The starting design was a 66-residue minibinder with three helices and a short C-terminal strand, modelled against an rRNA maturation factor from the Microgenomates group.

Target sequence: MLKVLIKKQSNYPISNLKIRKTLEAFFEKHGMVSDSVVYVSIVGEKTMLELARKYLGEKNTLHNVLSFTEGETKGEFVYPNDKMLRLGEIILCYPKIFSEAKEEGVMIEKKALDLVEHAGLHLMGIHHE

Starting design: MKLGLSPLFLDLLVIEVAEGKVEVDPEDPDEVEEAKKQIEGMSEEEREKLAKQLMEQMKNMKAKAN

Computed backbone of the complex, before any changes:
Amino acid sequence: MLKVLIKKQSNYPISNLKIRKTLEAFFEKHGMVSDSVVYVSIVGEKTMLELARKYLGEKNTLHNVLSFTEGETKGEFVYPNDKMLRLGEIILCYPKIFSEAKEEGVMIEKKALDLVEHAGLHLMGIHHE
Amino acid sequence: MKLGLSPLFLDLLVIEVAEGKVEVDPEDPDEVEEAKKQIEGMSEEEREKLAKQLMEQMKNMKAKAN
């Protein structure tokens, strides 16, 4: 079972239900058997630039998506003892996705959901290797 | 707070609640809405203490770009 927790910094028109279904189908297709949690935040440019600066050491690179894992350290202070595998975070930058989708001539939500799948692959690589 | 939210998710949520700029889907799991309500009920001192705790937990996070 996959639990997907979603929040947005503004009224960004990407369906939460479609994000959830996309991740559920993706992890099922790739053989995820443990009860798992993934966290999704849809953010603006300011937040994404700050995250890239803080965690990637990048000064002026605006990413469309970032994924985060806890690496070698597992934080016990925030999580209940519920036997759920915390896969990590997906951060989507809506303004960047909008700009790229327009340039490419594709639907914005289609591009966003494709990026969600790509981020899911990164999270799986860390947890399945 | 032990609502099953990651340190990064909570850190962003604290800022977003303070700015009044967070939308949570009412059909999503209640954990996010409950965390939002708890943060709204915190004093400025409690929020700062939480933010410091979260910053320490995030020191070892790894980020990957597309």
């Amino acid at each position: 079972m996959l639990k997907v927790l979603i929040k947005k910094q503004s009224n960004y028109p990407i369906s939460n239900l479609k994000i959830r279904k996309t991740l559920e189908a993706f992890f099922e297709k790739h053989g995820m058997v443990s009860d798992s949690v993934v966290y999704v935040s849809i953010v603006g440019e300011k937040t994404m630039l700050e995250l890239a600066r803080k965690y990637l050491g990048e000064k002026n690179t605006l990413h469309n998506v970032l994924s985060f894992t806890e690496g070698e350290t597992k934080g016990e202070f925030v999580y209940p003892n519920d036997k759920m595998l915390r896969l990590g975070e997906i951060i989507l930058c809506y303004p960047k996705i909008f700009s790229e989708a327009k340039e490419e001539g594709v639907m914005i939500e289609k591009k966003a959901l494709d990026l969600v799948e790509h981020a899911g692959l990164h999270l799986m690589g860390i947890h399945h290797e | 707070m032990k609502l099953g939210l990651s340190p990064l998710f909570l850190d962003l949520l604290v800022i977003e609640v303070a700015e009044g700029k967070v939308e949570v889907d009412p059909e999503d799991p209640d954990e996010v809405e409950e965390a939002k309500k708890q943060i709204e009920g915190m004093s400025e001192e409690e929020r700062e203490k939480l933010a410091k705790q979260l910053m320490e937990q995030m020191k070892n996070m790894k980020a990957k770009a597309n």

The binder's first helix lay across the target's strands, with L8 against target F68 and E89, F9 against target L5, K7 and Y39, and E16 in a salt bridge with target K7. From the second helix, E31 paired with target K3 and V32 rested on target L5. The binder's strand, K62 to K64, made backbone hydrogen bonds with target T69 and S67. All structures and changes in binding described here were predicted by computer, with nothing measured at the bench.

D11Y/K64H came out ahead of the starting design in the prediction. In the first helix, D11 had lacked a steady partner, whereas Y11 hydrogen-bonded to target E50. On the strand, H64 kept the backbone pairing with target S67 and the packing against target H122 and I126, and added a hydrogen bond to target T69. Either new bond may have helped, although binder E23 lost its backbone pairing with target K8. This mutant became the working design.

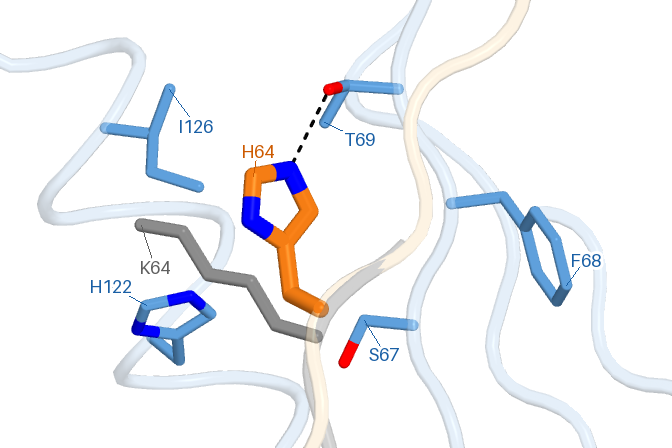
K64H beside target S67, F68, T69, H122 and I126, with the old side chain gray, the new one orange and target residues blue. In every panel, a dashed line is a polar contact in that particular model; only those that persist from model to model count as bonds in the text.

E44P/N66Q scored about level with the working design and was not kept. Position 44, in the third helix, made no lasting contact as either residue. At the C-terminus, Q66 lay against target V65 and H118 as N66 had, so the longer amide apparently offered nothing new.

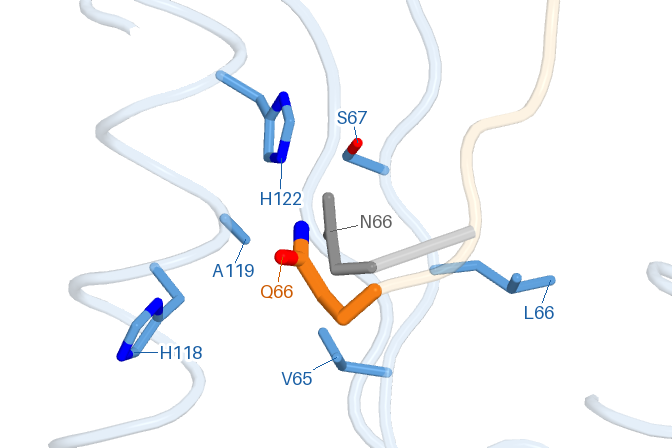
N66Q with target V65, L66, S67, H118 and H122.

L13P/D28Q fell far behind, and the prediction could not place the mutant reliably. L13 had rested against target K7, while the loop residue D28 had only grazed target I6. Proline lacks the backbone NH needed within a helix, so disruption of the first helix was a plausible cause, though the mutations were not tested separately.

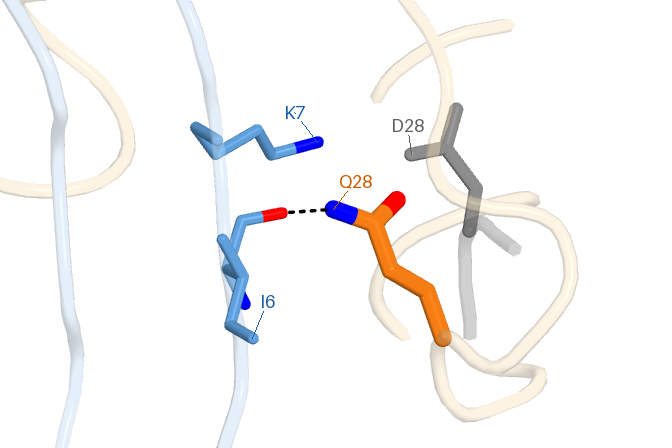
D28Q with target I6 and K7.

P7M/E16L also scored far below the working design, leaving no trustworthy bound structure. P7, at the start of the first helix, had touched target F77, and E16 had paired with target K7 while lying against target Q9. Leucine cannot form that salt bridge, which may explain the drop, but losing the rigid proline could also have contributed.

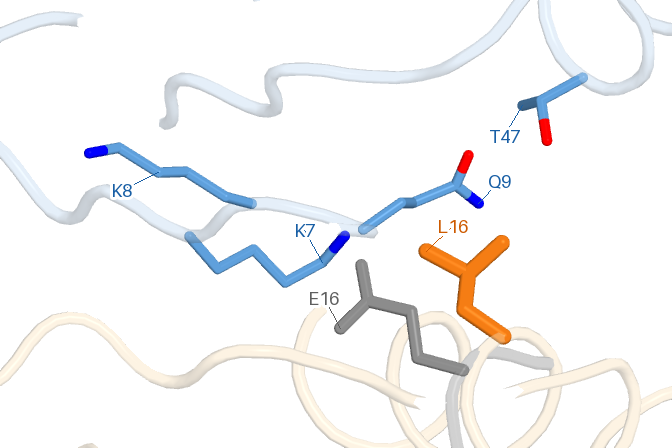
E16L laid onto the earlier design's pose, with target K7, K8, Q9 and T47.

K2N/D30G scored above the working design. Near the N-terminus, N2 settled against target P80, which K2 had only brushed. Position 30 had no steady target contact before or after, but nearby E23 regained its backbone pairing with target K8, D25 met target N16 and V32 met target L5, while E27 let go of target N16. Glycine's flexibility may have helped this loop seat itself, though its share could not be separated from that of N2. Both mutations were carried forward.

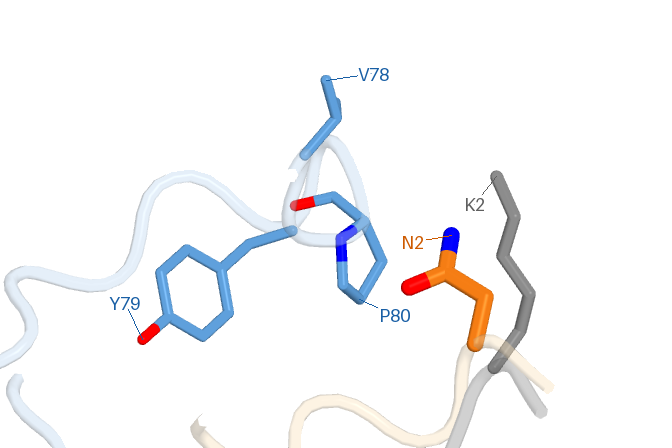
K2N with target V78, Y79 and P80.

With I15K/M55E, the mutant came out ahead and became the working design. In the third helix, M55 had scarcely reached target K54, and E55 formed a salt bridge with it. The hydrogen bond from binder Y11 to target E50 also reappeared. Position 15, in the first helix, had no stable partner as either residue. The new charge pair was the most visible change, but that did not establish it as the cause.

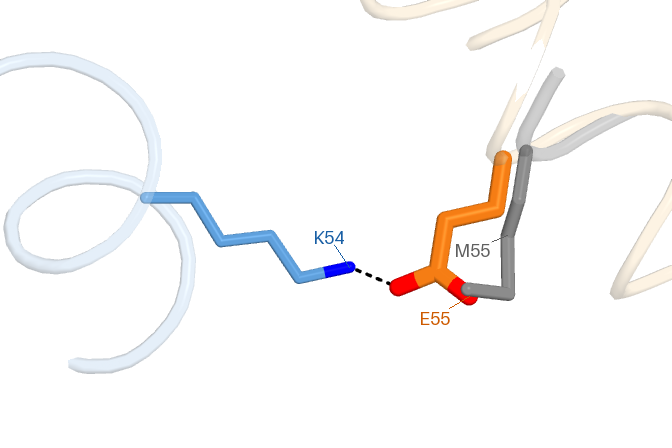
M55E with target K54.

G4D/P7A came out behind. In the N-terminal loop, D4 gained a salt bridge with target R86 in place of glycine's backbone hydrogen bond to target Y39. A7 lost proline's contact with target F77, binder Q57 also left that ring, and N2 left target P80. The added charge pair seemed insufficient to offset the lost packing along this target loop.

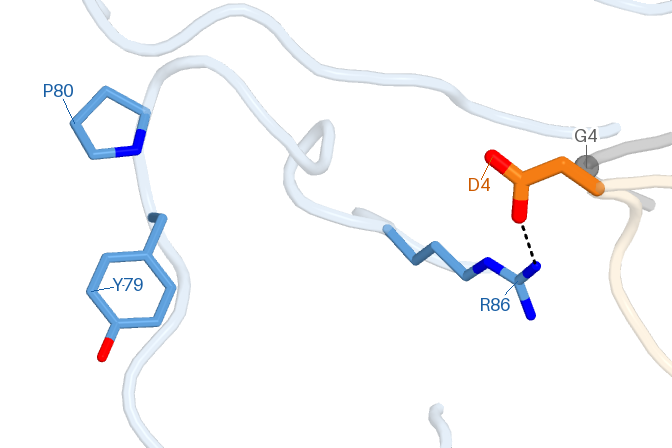
G4D with target Y79, P80 and R86.

E31R/V32Q scored below the working design. The salt bridge from E31 to target K3 gave way to an arginine close to that same positive charge. Next to it in the second helix, Q32 hydrogen-bonded to the backbone of target I6 but gave up valine's nonpolar contact with target L5. Charge repulsion and poorer packing were both reasonable explanations.

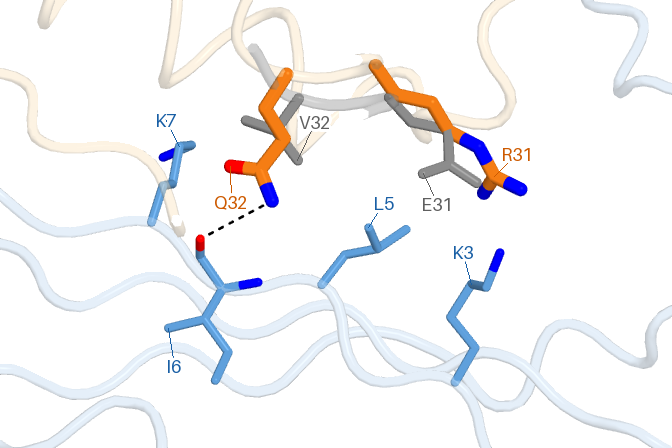
E31R and V32Q with target K3, L5, I6 and K7.

G41K/H64Y left the prediction essentially unchanged, and the working design stayed as it was. Position 41, in the second helix, remained without a regular partner. Y64 preserved the backbone pairing with target S67 and lay against target T69, H122 and I126, without histidine's hydrogen bond to T69. That bond therefore looked replaceable.

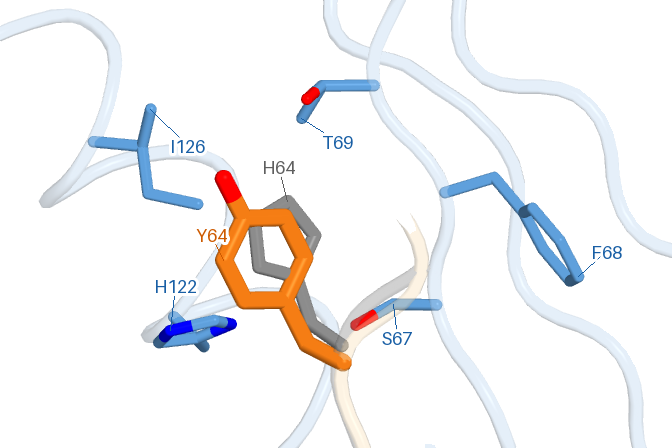
H64Y with target S67, F68, T69, H122 and I126.

V32E/N60T landed far below the working design. E32 still touched target L5 and added a hydrogen bond to the backbone of target I6. At the end of the third helix, T60 kept the backbone bond to target G71 and gained contact with target T73. These local gains did not explain the result. Elsewhere, binder V22, E23 and D25 lost packing against target K7, N11 and I6, respectively. The V22 and E23 losses had also accompanied V32Q, hinting that a polar residue at 32 unsettled the preceding loop, though neither substitution was tested alone.

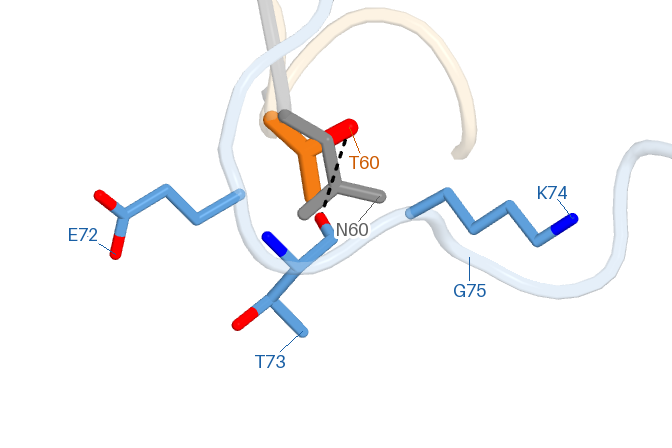
N60T with target E72, T73, K74 and G75.

The prediction put P26A/K62A behind. A62 maintained the strand's backbone pairing with target T69 but lost lysine's contact with target G71. P26 had only skimmed target N16, and A26 had no steady contact. Binder V22 and E23 again lost packing, and E16 lost its hydrogen bond to target Q9. Proline may have been shaping the loop, or the long side chain at 62 may have mattered.

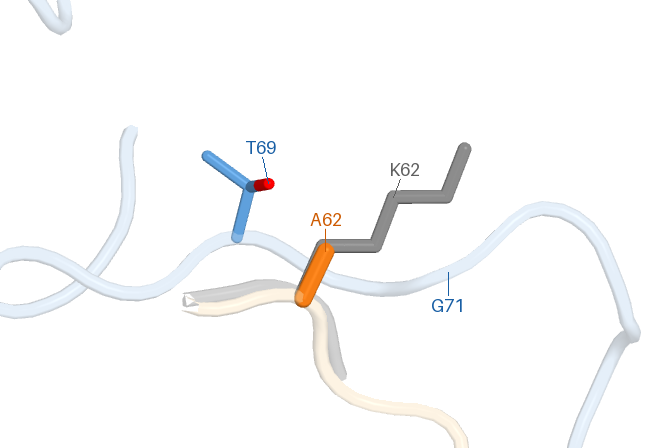
K62A with target T69 and G71.

L8A/H64E roughly tied with the working design and was set aside. A8 still reached target F68 and E89 despite its smaller size. E64 lost histidine's side-chain contacts with the target but held the backbone pairing with target S67, suggesting that the main chain did most of the work there.

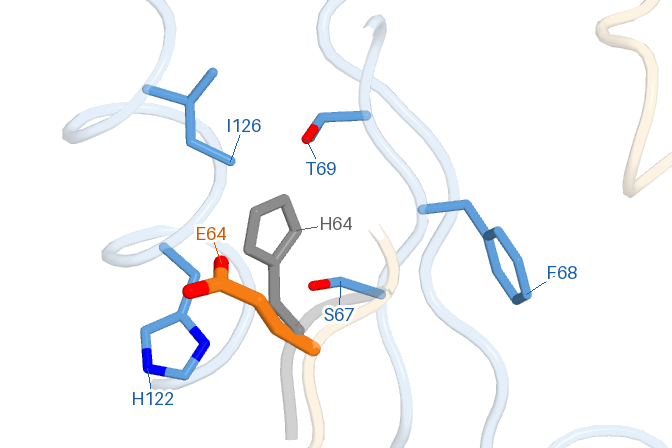
H64E with target S67, F68, T69, H122 and I126.

P7Y/N66E scored below the working design. Y7 kept the contact with target F77 and extended to target Y79, while E66, like N66 in this design, made only glancing contact with target V65 and H118. The local contacts gave no clear reason for the decline. Every mutant replacing P7 had fallen behind, consistent with proline suiting the start of this helix, although each carried another mutation.

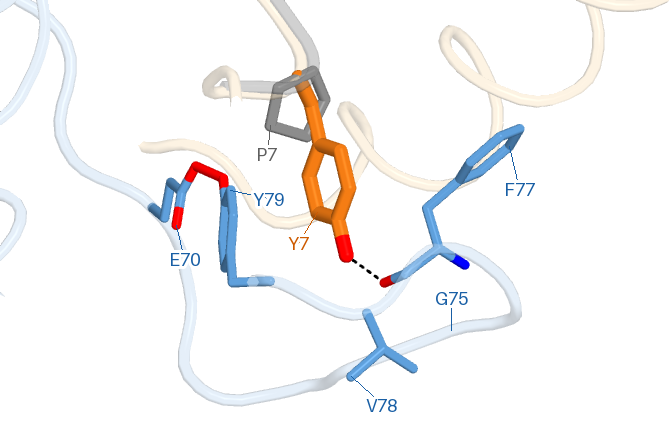
P7Y with target F77, V78 and Y79.

E55M/H64K, which restored the starting residues at both positions, came out about even and was not adopted. M55 lost the salt bridge to target K54, and K64 retained only the backbone pairing with target S67. Neither the charge pair nor the histidine contacts appeared essential here. The earlier gains may thus have owed something to their companion mutations, D11Y and I15K.

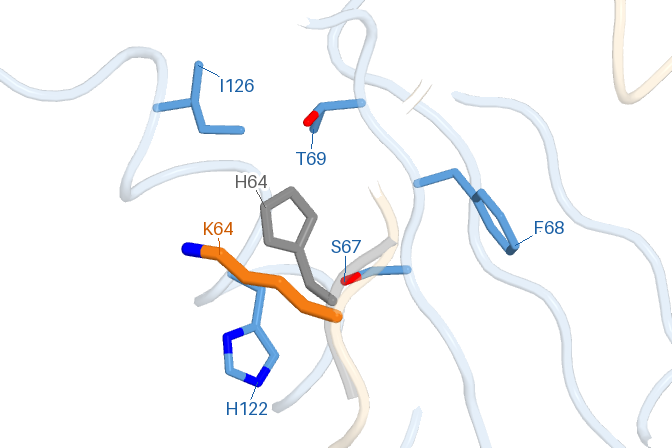
H64K with target S67, F68, T69, H122 and I126.

E55W/M58A moved ahead in the prediction. W55 traded the salt bridge for packing against target K54 and Y55, where a broad ring could cover the lysine's aliphatic stem and the tyrosine. A58 lost methionine's packing against target Y55 but kept the backbone hydrogen bond to it. Binder Q57 gained contact with target G75, and M61 with target F68 and T69, while Y11 lost its bond to target E50. The small alanine, a helical turn away, may have made room for tryptophan. Both entered the working design.

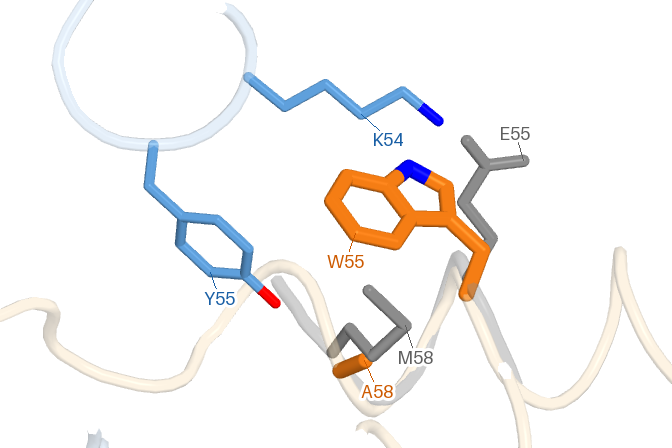
E55W and M58A with target K54 and Y55.

N2Y/Q57S came out behind this working design. Y2 touched target F77 instead of target P80. In the third helix, S57 still met target F77 and hydrogen-bonded to its backbone, but no longer reached target G75. Binder D25 also lost its backbone pairing with target I6. Any of these losses could have outweighed the new contacts.

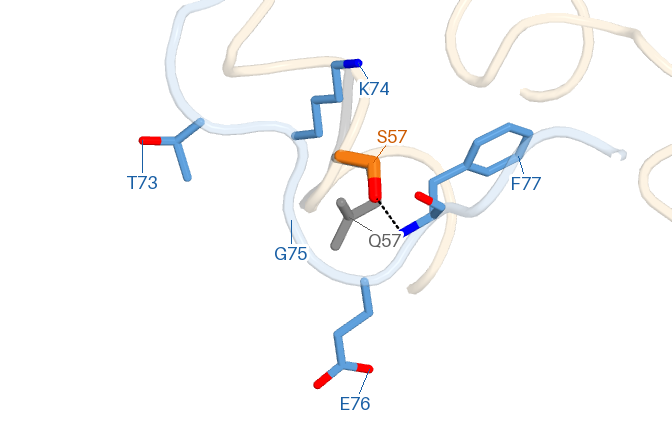
Q57S with target T73, K74, G75, E76 and F77.

L12R/E16N scored far below the working design. L12 had sat loosely near target K7, S41, T47 and I91, whereas R12 hydrogen-bonded to target S41, paired with target E89 and lay against target I91. N16 kept its hold on target Q9 but lost the salt bridge and packing with target K7. As with E16L, a large drop accompanied removal of the acid, although the cost of fitting arginine into a partly nonpolar site could not be excluded.

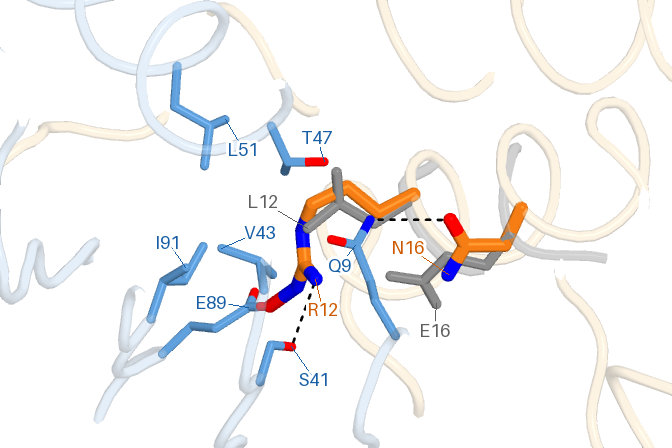
L12R and E16N with target Q9, S41, T47, E89 and I91.

The best design overall was the one reached with E55W/M58A, carrying K2N/D11Y/I15K/D30G/M55W/M58A/K64H relative to the start. It scored far above the starting design, and its interface was predicted with confidence.

Final design: MNLGLSPLFLYLLVKEVAEGKVEVDPEDPGEVEEAKKQIEGMSEEEREKLAKQLWEQAKNMKAHAN

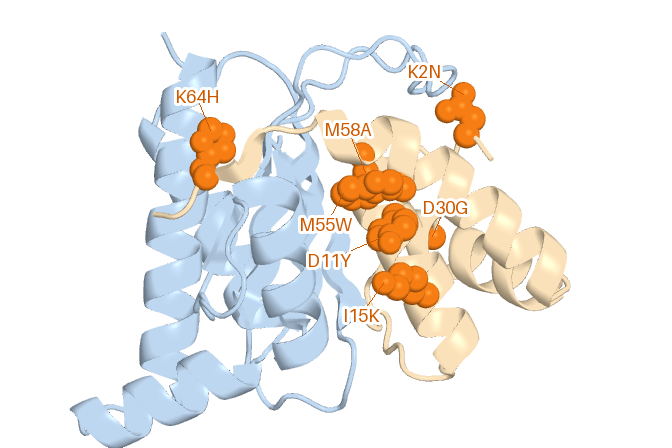
The whole final complex, with the target pale blue, the binder pale orange and side chains that differ from the start as orange spheres.

Taken together, the predictions favored a binder that covered the target's strands with nonpolar side chains and met their lysines with acids. That meant glutamate at binder 16 for target K7, glutamate at 31 for target K3, and valine at 32 for target L5, with F9 and L13 packed nearby. Along the target loop from G75 to P80, they favored binder N2, G4, P7 and Q57. Against target K54 and Y55, they preferred a large aromatic at 55 combined with a small residue at 58, and binder Y11 ended up hydrogen-bonded to target K54. The binder's strand kept its backbone pairing with target S67 and T69 in the final model, and position 64 tolerated basic, acidic and aromatic side chains.

Because mutations came in pairs, the individual liabilities remained inferences. The predictions argued against removing the acid at binder 16, putting positive charge at 31 or a polar residue at 32, placing proline within the first helix, replacing P7, and trimming P26 and K62 together. They also gave no reason to accept a new hydrogen bond or salt bridge at the expense of established packing.